Engineer: The starting design is a 65-residue minibinder with two helices, and its target is a putative 4-hydroxy-4-methyl-2-oxoglutarate aldolase from a Dehalococcoidia bacterium.

Target: MIGQAVERVDPAILRLLENVSTATLHTVLHRLGYSRVFMAGLRPFSRGRHLVGQALTVRYLPAREDFPPPTREEMPAYPQRVAIELVQPGDVMVIDAGGDCTAGTLGDILITRIAYRGGVGVVVDGALRDSPAIAELEIPCFARCAHAAASYTRLRAWDVNIPVRCAGVLVLPGDILVGDDDGVIVLPRAVARQAAELAAEQEQLEAYIRERVGAGTPLAEAYPPSDAFLAEYRARQTRTG

Starting design: RSLYREYMRQRIKRYIKIFKEAIEEFEEDDDDGDDDDKDDREYYEKFYKKLKRILKKIDEEEDEE

Folding the sequences together gives this model.
Amino acid sequence: MIGQAVERVDPAILRLLENVSTATLHTVLHRLGYSRVFMAGLRPFSRGRHLVGQALTVRYLPAREDFPPPTREEMPAYPQRVAIELVQPGDVMVIDAGGDCTAGTLGDILITRIAYRGGVGVVVDGALRDSPAIAELEIPCFARCAHAAASYTRLRAWDVNIPVRCAGVLVLPGDILVGDDDGVIVLPRAVARQAAELAAEQEQLEAYIRERVGAGTPLAEAYPPSDAFLAEYRARQTRTG
Amino acid sequence: RSLYREYMRQRIKRYIKIFKEAIEEFEEDDDDGDDDDKDDREYYEKFYKKLKRILKKIDEEEDEE
């Protein structure tokens, strides 16, 4: 896994995912045989935002005194800074800090730079620094925790664009991430189109189910939907399409 | 021969390769009319040069020992 450029997925896949919840994606991915895709324990730093993008991964490890922090002159080669400057439009920076909540892995200034580079989100299994400022930024950010401390003596960015574990989930560079107020889910590239199409269809069906249940249709008929209910749904889709 | 310095050297060489390959991809596309592409290529070239300078300085410091 040497850091080759991450191949971009078809934008049509990403557009389908803009209106798909993490809950629907979880159901679809389970049907496709994927059971460990939801990043438990991460929370959004601003509500009501939807994340869709491809992973640029960074691994943080504990600091140790025989590996001192970079000097000012060495800072451009520091893996955290290299990762930020590698951001392409549509990237989500995914940070594996092992759940260490004792120091922030990024602050609002570095996330501002990520956004400028075209990054569409940040996902951290660890802490972010200065959560009120981060909440005002234009891209969604998810993390396990917030902390006031910078990472200087506690953590070191170590690797860029390698497989990581983030909140108990495998993330490969280029995997698709979808996030909402419940959290973040990983959509493996191998099933990206299939999962996105199934999830978009499921969302439409569930919107119809919710409408019908809210209008009095019994759950025994609507959820799971009977064959007759599905026939009515399909007939409606043909008339409106 | 410090393990720290050797580790840094290996990392920087890898990053130099990544940015060099990214720069070559802009050249292969032969797309010179898009302002966004120009900004990215120029930026990658600047960063590539910074990385090479840092590597050279690390090599020079080892030669003095």
């Amino acid at each position: 896994m040497i850091g080759q450029a991450v191949e971009r997925v078809d934008p049509a896949i990403l557009r389908l995912l803009e209106n798909v919840s993490t809950a629907t994606l979880h159901t679809v991915l389970h049907r496709l045989g994927y059971s460990r895709v939801f990043m438990a324990g991460l929370r959004p730093f601003s509500r009501g935002r939807h994340l869709v993008g491809q992973a640029l991964t960074v691994r943080y490890l504990p600091a140790r005194e025989d590996f001192p922090p970079p000097t000012r002159e060495e800072m451009p080669a520091y893996p955290q800074r290299v990762a930020i400057e590698l951001v392409q439009p549509g990237d989500v920076m995914v940070i594996d800090a092992g759940g260490d909540c004792t120091a922030g892995t990024l602050g609002d200034i570095l996330i501002t730079r990520i956004a400028y580079r075209g990054g569409v989100g940040v996902v951290v299994d660890g802490a972010l620094r200065d959560s009120p400022a981060i909440a005002e930024l234009e891209i969604p950010c998810f993390a396990r925790c917030a902390h006031a401390a910078a990472s200087y003596t506690r953590l070191r960015a170590w690797d860029v664009n390698i497989p990581v574990r983030c909140a108990g989930v495998l993330v490969l560079p280029g995997d698709i991430l979808v996030g909402d107020d419940d959290g973040v889910i990983v959509l493996p590239r191998a099933v990206a189109r299939q999962a996105a199409e199934l999830a978009a269809e499921q969302e439409q069906l569930e919107a119809y189910i919710r409408e019908r249940v809210g209008a009095g249709t019994p759950l025994a008929e609507a959820y799971p939907p009977s064959d007759a209910f599905l026939a009515e749904y399909r007939a409606r889709q043909t008339r409106t399409g | 021969r410090s393990l720290y310095r050797e580790y840094m050297r290996q990392r920087i060489k890898r990053y130099i390769k990544i940015f060099k390959e990214a720069i070559e991809e802009f050249e292969e596309d032969d797309d010179d009319g898009d302002d966004d592409d120009k900004d990215d290529r120029e930026y990658y070239e600047k960063f590539y040069k910074k990385l090479k300078r840092i590597l050279k300085k690390i090599d020079e410091e080892e030669d003095e020992e």

How does it sit?

Analyst: It has no reliably predicted position on the target. All structures and binding effects here are computed, so experiments might show something different.

Engineer: The first trial makes the binder mutations Y7E, I18K, D40A and F47S, with no known contacts to lose. What is your verdict: a help, a hindrance or neither?

Analyst: A predicted hindrance. The variant finds no convincing position either, so contacts can't explain it. The starting design remains the incumbent, our best so far.

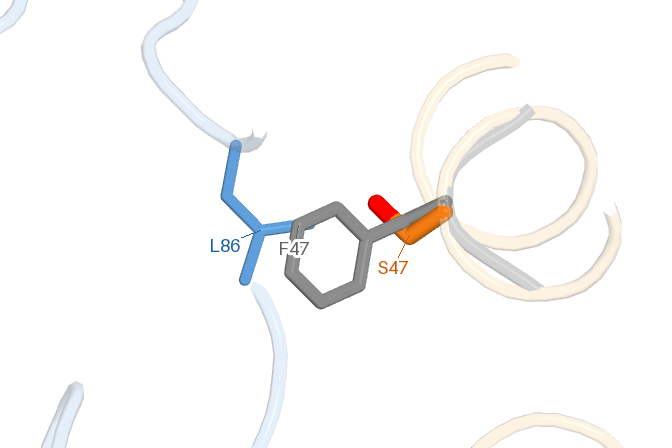
F47S near target L86, with the old binder laid onto the new pose; in close-ups the old side chain is gray, the new one orange and target residues blue. Throughout, dashed lines are the polar contacts of just the one model drawn; the text follows the consensus of the predictions, so the two can differ.

Engineer: Assume I12Y alone, in helix 1. Is binding predicted to drop?

Analyst: Yes, it is. Tyrosine is bulkier and more polar than isoleucine, but with neither design placed reliably, the cause is unclear.

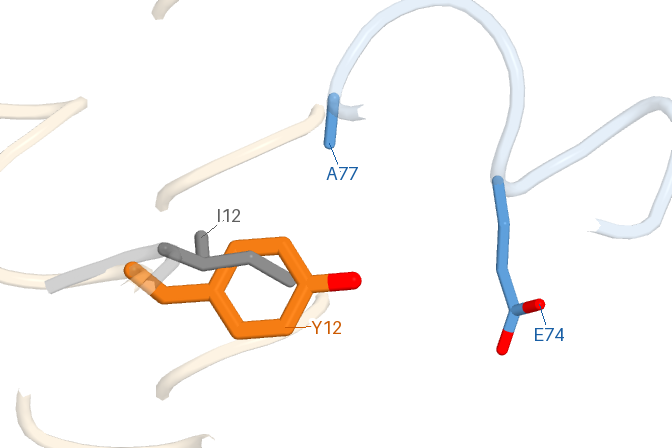
I12Y with target E74 and A77.

Engineer: How would binding shift with M8L and E25Q in helix 1, plus R41K and F47S in helix 2?

Analyst: It would likely weaken in the model. The placement is still uncertain, leaving no contacts to interpret.

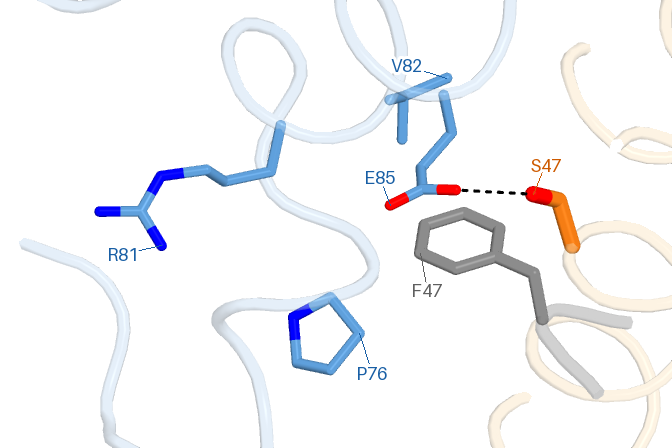
F47S with target P76, R81, V82 and E85.

Engineer: Your verdict on Y44R, trading an aromatic ring for a positive charge in helix 2?

Analyst: A hindrance, by prediction, and again without a dependable structure to say why. We keep the starting design.

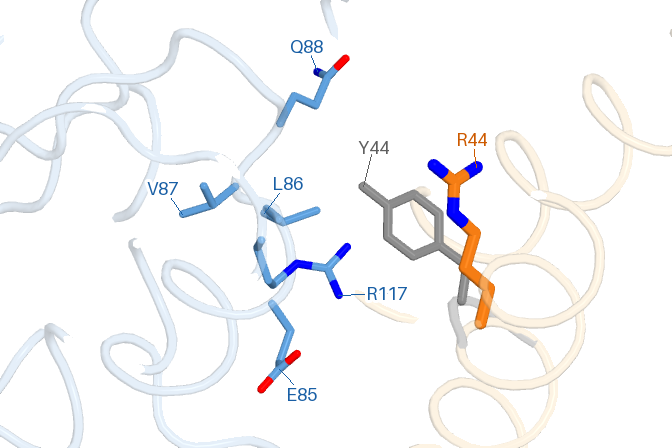
Y44R with target E85, L86, V87, Q88 and R117.

Engineer: Suppose helix 1 takes M8Q and Y15F. Does predicted binding fall?

Analyst: No, it rises greatly, and the binder now has a credible position. Its Q8 hydrogen-bonds to target E74, while F15 rests against target P79, V82 and V160. That nonpolar patch plausibly prefers a ring without a hydroxyl, though the trial doesn't separate the two mutations. This becomes the incumbent.

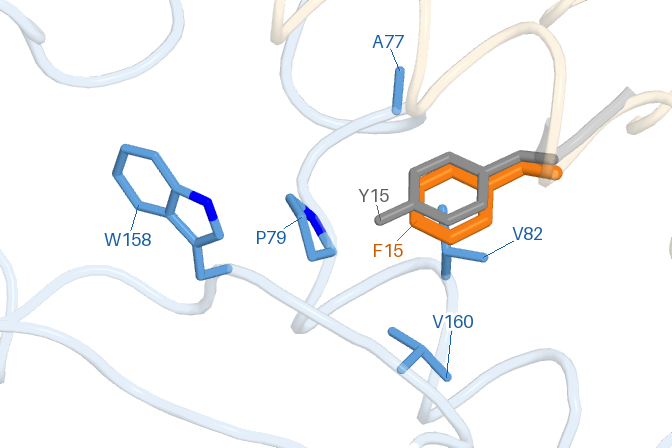
Y15F with target A77, P79, V82, W158 and V160.

Engineer: Binder Y43, in helix 2, lies against target E85 and hydrogen-bonds to it. What would Y43E do?

Analyst: It would strengthen predicted binding. E43 forms salt bridges with target R113 and R117, which probably outweigh its closeness to the like charge of E85. Binder F19 also meets E85, and Y44 gives up a hydrogen bond to target R117 for contact with target L86, including a backbone hydrogen bond. We carry E43 forward.

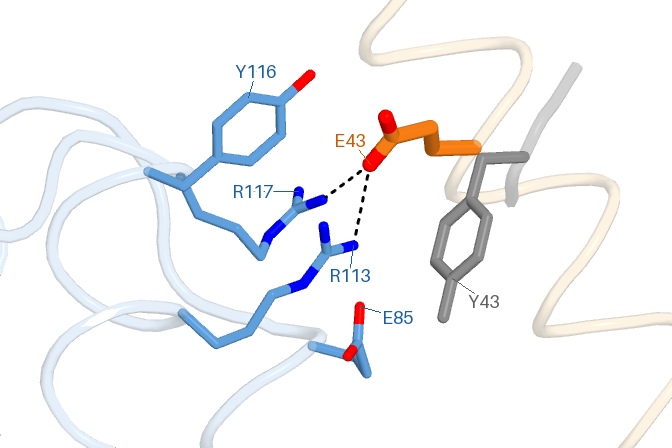
Y43E with target E85, R113, Y116 and R117.

Engineer: Next come A22L, D39K, D40M and F47N. Binder A22 and D39 have no lasting contacts, D40 grazes target P89, and F47 covers target P76, V82 and E85. Help, hindrance or neither?

Analyst: A predicted help, so all four join the incumbent. M40 settles against P89, L22 brushes target A5, L86 and Q88, and K39 stays free. N47 keeps only E85, but binder F19 picks up V82 and I54 reaches target E74. The added nonpolar contact may compensate for Q8 losing its hydrogen bond and Y44 its hold on L86.

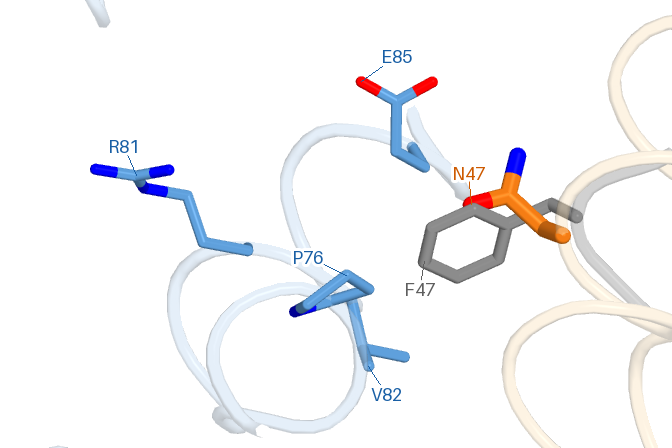
F47N with target P76, R81, V82 and E85.

Engineer: Assume Y4M, F15M, M40D and Y44E. Binder Y4 leans on target F67 and P68, F15 on its nonpolar patch and M40 on P89, while Y44 skims target E85, Q88 and R117. Is a drop predicted?

Analyst: Yes, a large one, and the binder no longer docks reliably. Losing aromatic rings and putting acids at the interface could both contribute. The incumbent stands.

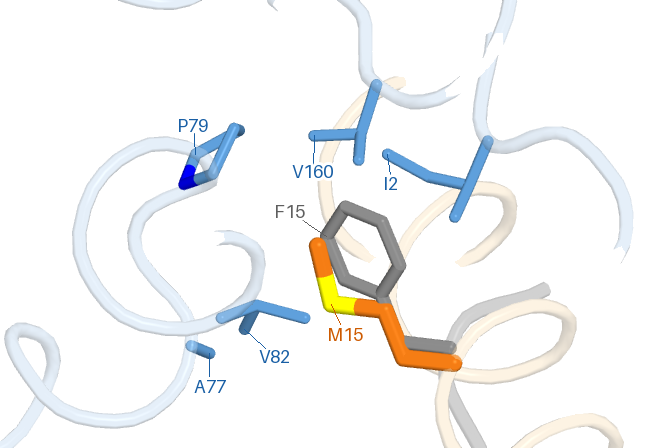
F15M with target I2, A77, P79, V82 and V160.

Engineer: How would binding shift with R14N, I18Q, E25R and Y44F? Binder R14 and E25 make no persistent contact, I18 touches target L86, and Y44 has only those light contacts.

Analyst: It is expected to strengthen, giving a new incumbent. Q18 keeps L86, adds target G3 and Q4, and hydrogen-bonds to target N161 and the V160 backbone. N14 bonds to the G3 backbone. R25 bonds to the backbone of target A5 and V6 and makes a salt bridge with target E7. Binder E21 and L22 also engage A5, F44 rests on L86, and R11 moves from target P79 to W158.

Loops often leave backbone groups available for hydrogen bonding, so polar side chains along the target's N-terminal loop probably explain much of the gain, though no mutation is isolated.

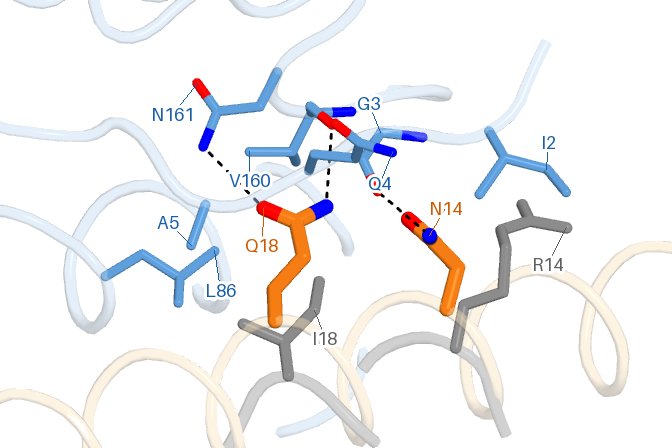
I18Q and R14N with target I2, G3, Q4, A5, L86, V160 and N161.

Engineer: Your verdict on R11Y, E21K, I54W and K57W? Binder R11 lies on target W158, E21 bonds to the target A5 backbone, I54 sits against target P76 and A77, and K57 grazes target E73.

Analyst: A large hindrance in the prediction. Y11 contacts target P79 instead, W54 trades P76 for E73 and E74, and W57 finds no stable partner. K21 still touches A5, but both it and R25 lack their hydrogen bonds there. Binder K50 leaves P76, while Y4 gains a bond to E74. The bulky rings may disturb the fit, and the loosened loop may add to the cost.

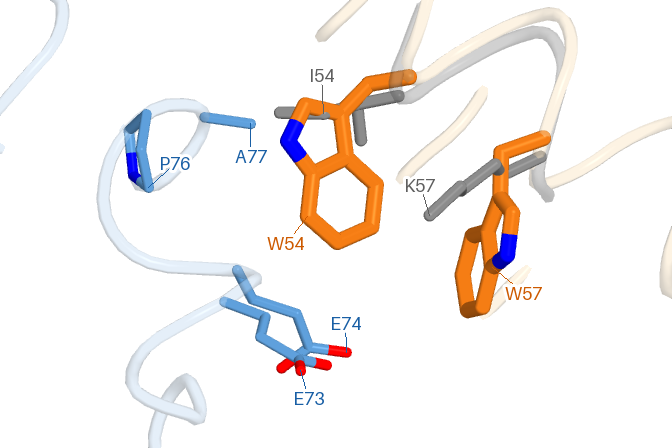
I54W and K57W with target E73, E74, P76 and A77.

Engineer: Suppose Y4M, Q8N, F15V and Q18H. Binder Y4 contacts target F67 and P68, Q8 brushes target E74, F15 covers its patch, and Q18 bonds to target V160 and N161. Does predicted binding drop?

Analyst: Yes, sharply, and the placement becomes unreliable. Valine has far less reach than phenylalanine, and histidine may not reproduce glutamine's hydrogen bonds. This is another setback involving Y4 and F15 together, so their shares remain unknown.

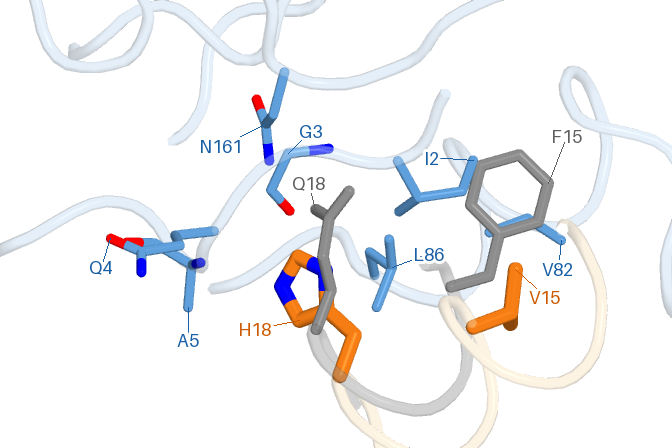
Q18H and F15V with target I2, G3, Q4, A5, V82, L86 and N161.

Engineer: What about E24D and D59E, where neither binder residue holds on to the target?

Analyst: Predicted binding would hardly shift. Both keep their charge and stay out of contact, which probably explains it. The incumbent stays.

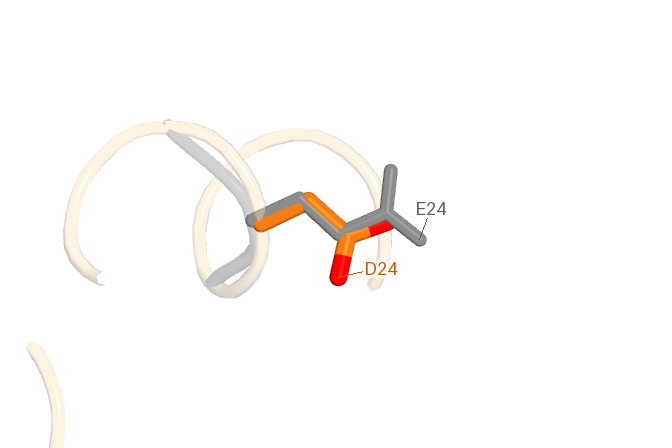
E24D, with no target residue close enough to draw.

Engineer: And E28D with D59E? Binder E28 has no regular partner on the target either. Help or hindrance?

Analyst: Neither, really, in the model. The new acids also stay clear of the target. Binder Y4 gains a hydrogen bond to target E74 without an evident benefit, so we adopt neither mutation.

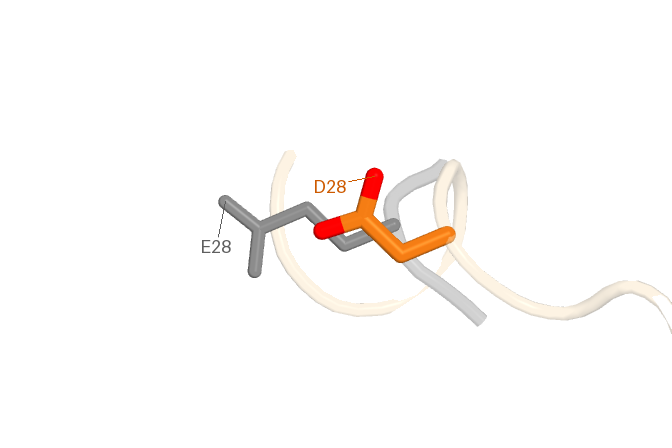
E28D, with no target residue near enough to show.

Engineer: Assume R11S alone, shortening the side chain on target W158. Is binding predicted to drop?

Analyst: No, it is predicted to stay about level. S11 only skims target P79 and W158, while binder Y7 bonds to the W158 backbone and K57 forms a salt bridge with target E73. Either these compensate or the arginine contributes little. The incumbent keeps R11.

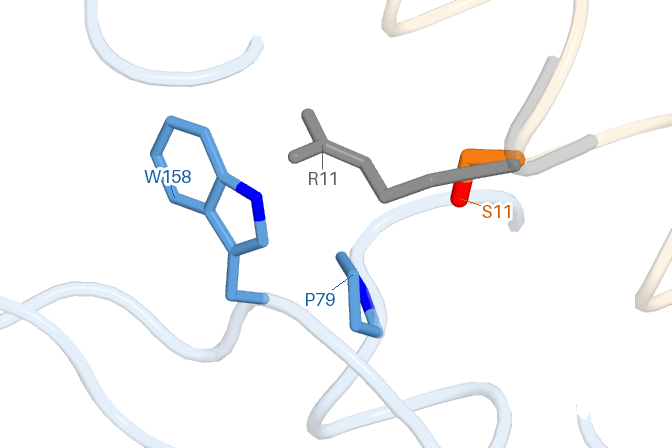
R11S with target P79 and W158.

Engineer: How would binding shift with E21Y, E43D, K50L and I54T? Binder E21 bonds to target A5, E43 pairs with target R113 and R117, K50 touches target P76, and I54 touches P76 and A77.

Analyst: It would likely weaken, by prediction. D43 keeps the salt bridges and L50 keeps P76, but T54 only grazes A77. Y21 touches A5 without bonding, and binder R25 loses its A5 bond and nears the like charge of target R8. Binder R5 loses its salt bridge to target E74, and R11 shifts toward target P79 and the W158 backbone. The losses around positions 21 and 54 look more likely causes than the shorter acid.

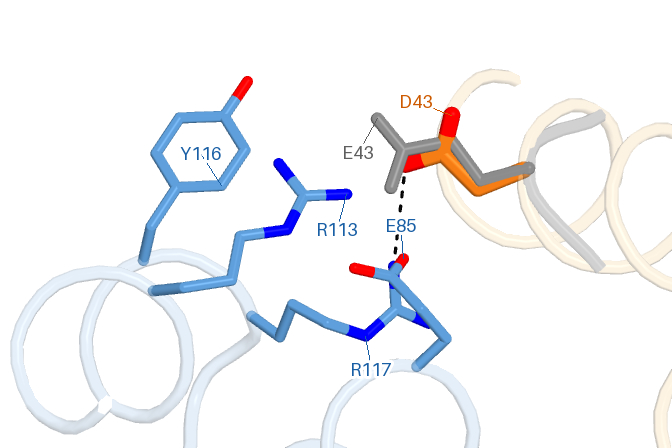
E43D with target E85, R113, Y116 and R117.

Engineer: Your verdict on Y7H, Q18I, F26M and I54Q? Binder Y7 lies against target F67 and W158, Q18 bonds to target V160 and N161, F26 brushes target Q88, and I54 rests on target P76 and A77.

Analyst: A severe predicted hindrance, with no trustworthy placement left. Isoleucine can't make Q18's side-chain hydrogen bonds, but earlier designs dock with I18, so the more polar replacements at 7 and 54 may matter too.

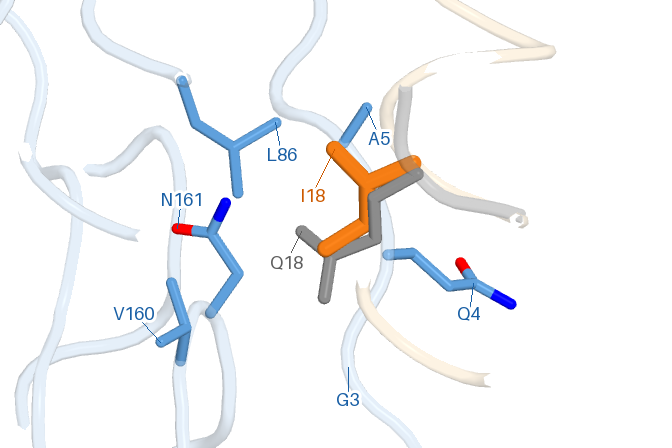
Q18I with target G3, Q4, A5, L86, V160 and N161, the variant laid onto the earlier design's pose.

Engineer: Suppose Q8F, F15Y, E21K and F44N. Binder Q8 skims target E74, F15 covers target P79, V82 and V160, E21 bonds to target A5, and F44 meets target L86. Is a drop predicted?

Analyst: Yes. F8 still only skims E74, and Y15 keeps the patch, so tyrosine can fit there. N44 trades L86 for a hydrogen bond to target R117. K21 touches A5, but the bonds to it from 21 and 25 go, as does L22's contact, and Y4 leaves target P68. Binder R11 gains polar links to target W158 and D159, and N47 to target E85, apparently too little to offset those losses.

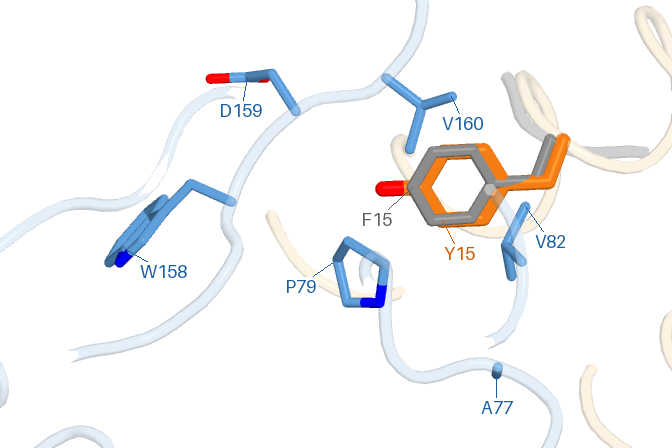
F15Y with target A77, P79, V82, W158, D159 and V160.

Engineer: How would binding shift with R11Y, F19V, E21K and F44N? Binder R11 touches target W158, F19 spans target V82, E85 and L86, and E21 and F44 hold A5 and L86 as before.

Analyst: It is expected to weaken greatly. Y11 moves onto target M1, I2, P79, V82 and V160, while V19 only grazes L86 and N44 again turns to R117. Binder K21, L22 and R25 loosen their hold on A5, and N14 shifts its packing from target G3 to I2. New hydrogen bonds from Y7 and N47 don't rescue it. The previous trial shares E21K and F44N, so the steeper fall may reflect the smaller residue at 19 or the ring at 11.

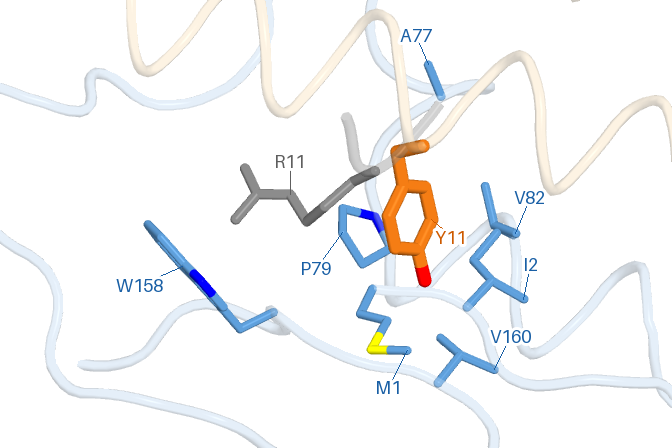
R11Y with target M1, I2, A77, P79, V82, W158 and V160.

Engineer: Which design comes out best overall?

Analyst: The incumbent from the ninth trial, carrying M8Q, R14N, Y15F, I18Q, A22L, E25R, D39K, D40M, Y43E, Y44F and F47N. Its interface is confidently modelled, and its predicted binding is far better than the start's.

Final design: RSLYREYQRQRIKNFIKQFKELIERFEEDDDDGDDDDKKMREEFEKNYKKLKRILKKIDEEEDEE

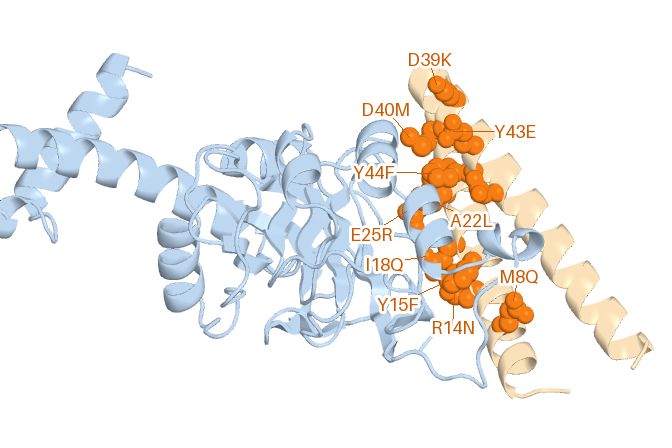
The final complex, with the target pale blue, the binder pale orange and side chains that differ from the start as orange spheres.

Engineer: So what does this target want from a binder?

Analyst: The predictions favor a nonpolar center, with binder F15 on target P79, V82 and V160, and F19 and F44 around target L86. Binder Y4 and Y7 extend the aromatic contact to target F67, P68 and W158, while I54 covers target P76 and A77, and M40 target P89.

At the edges they favor matched polar groups: binder N14, Q18, E21 and R25 for the target's N-terminal loop and its V160 and N161, and an acid at 43 facing target R113 and R117. That acid is the only gain isolated by a single mutation. Serine at 11 and conservative acid swaps at 24, 28 and 59 appear tolerated.

The predictions argue against removing the central rings, putting tyrosine at 11, making 54 bulky or polar, or giving up the hydrogen bonds at 18 and 21. Those warnings come from combined mutations, so each remains an inference.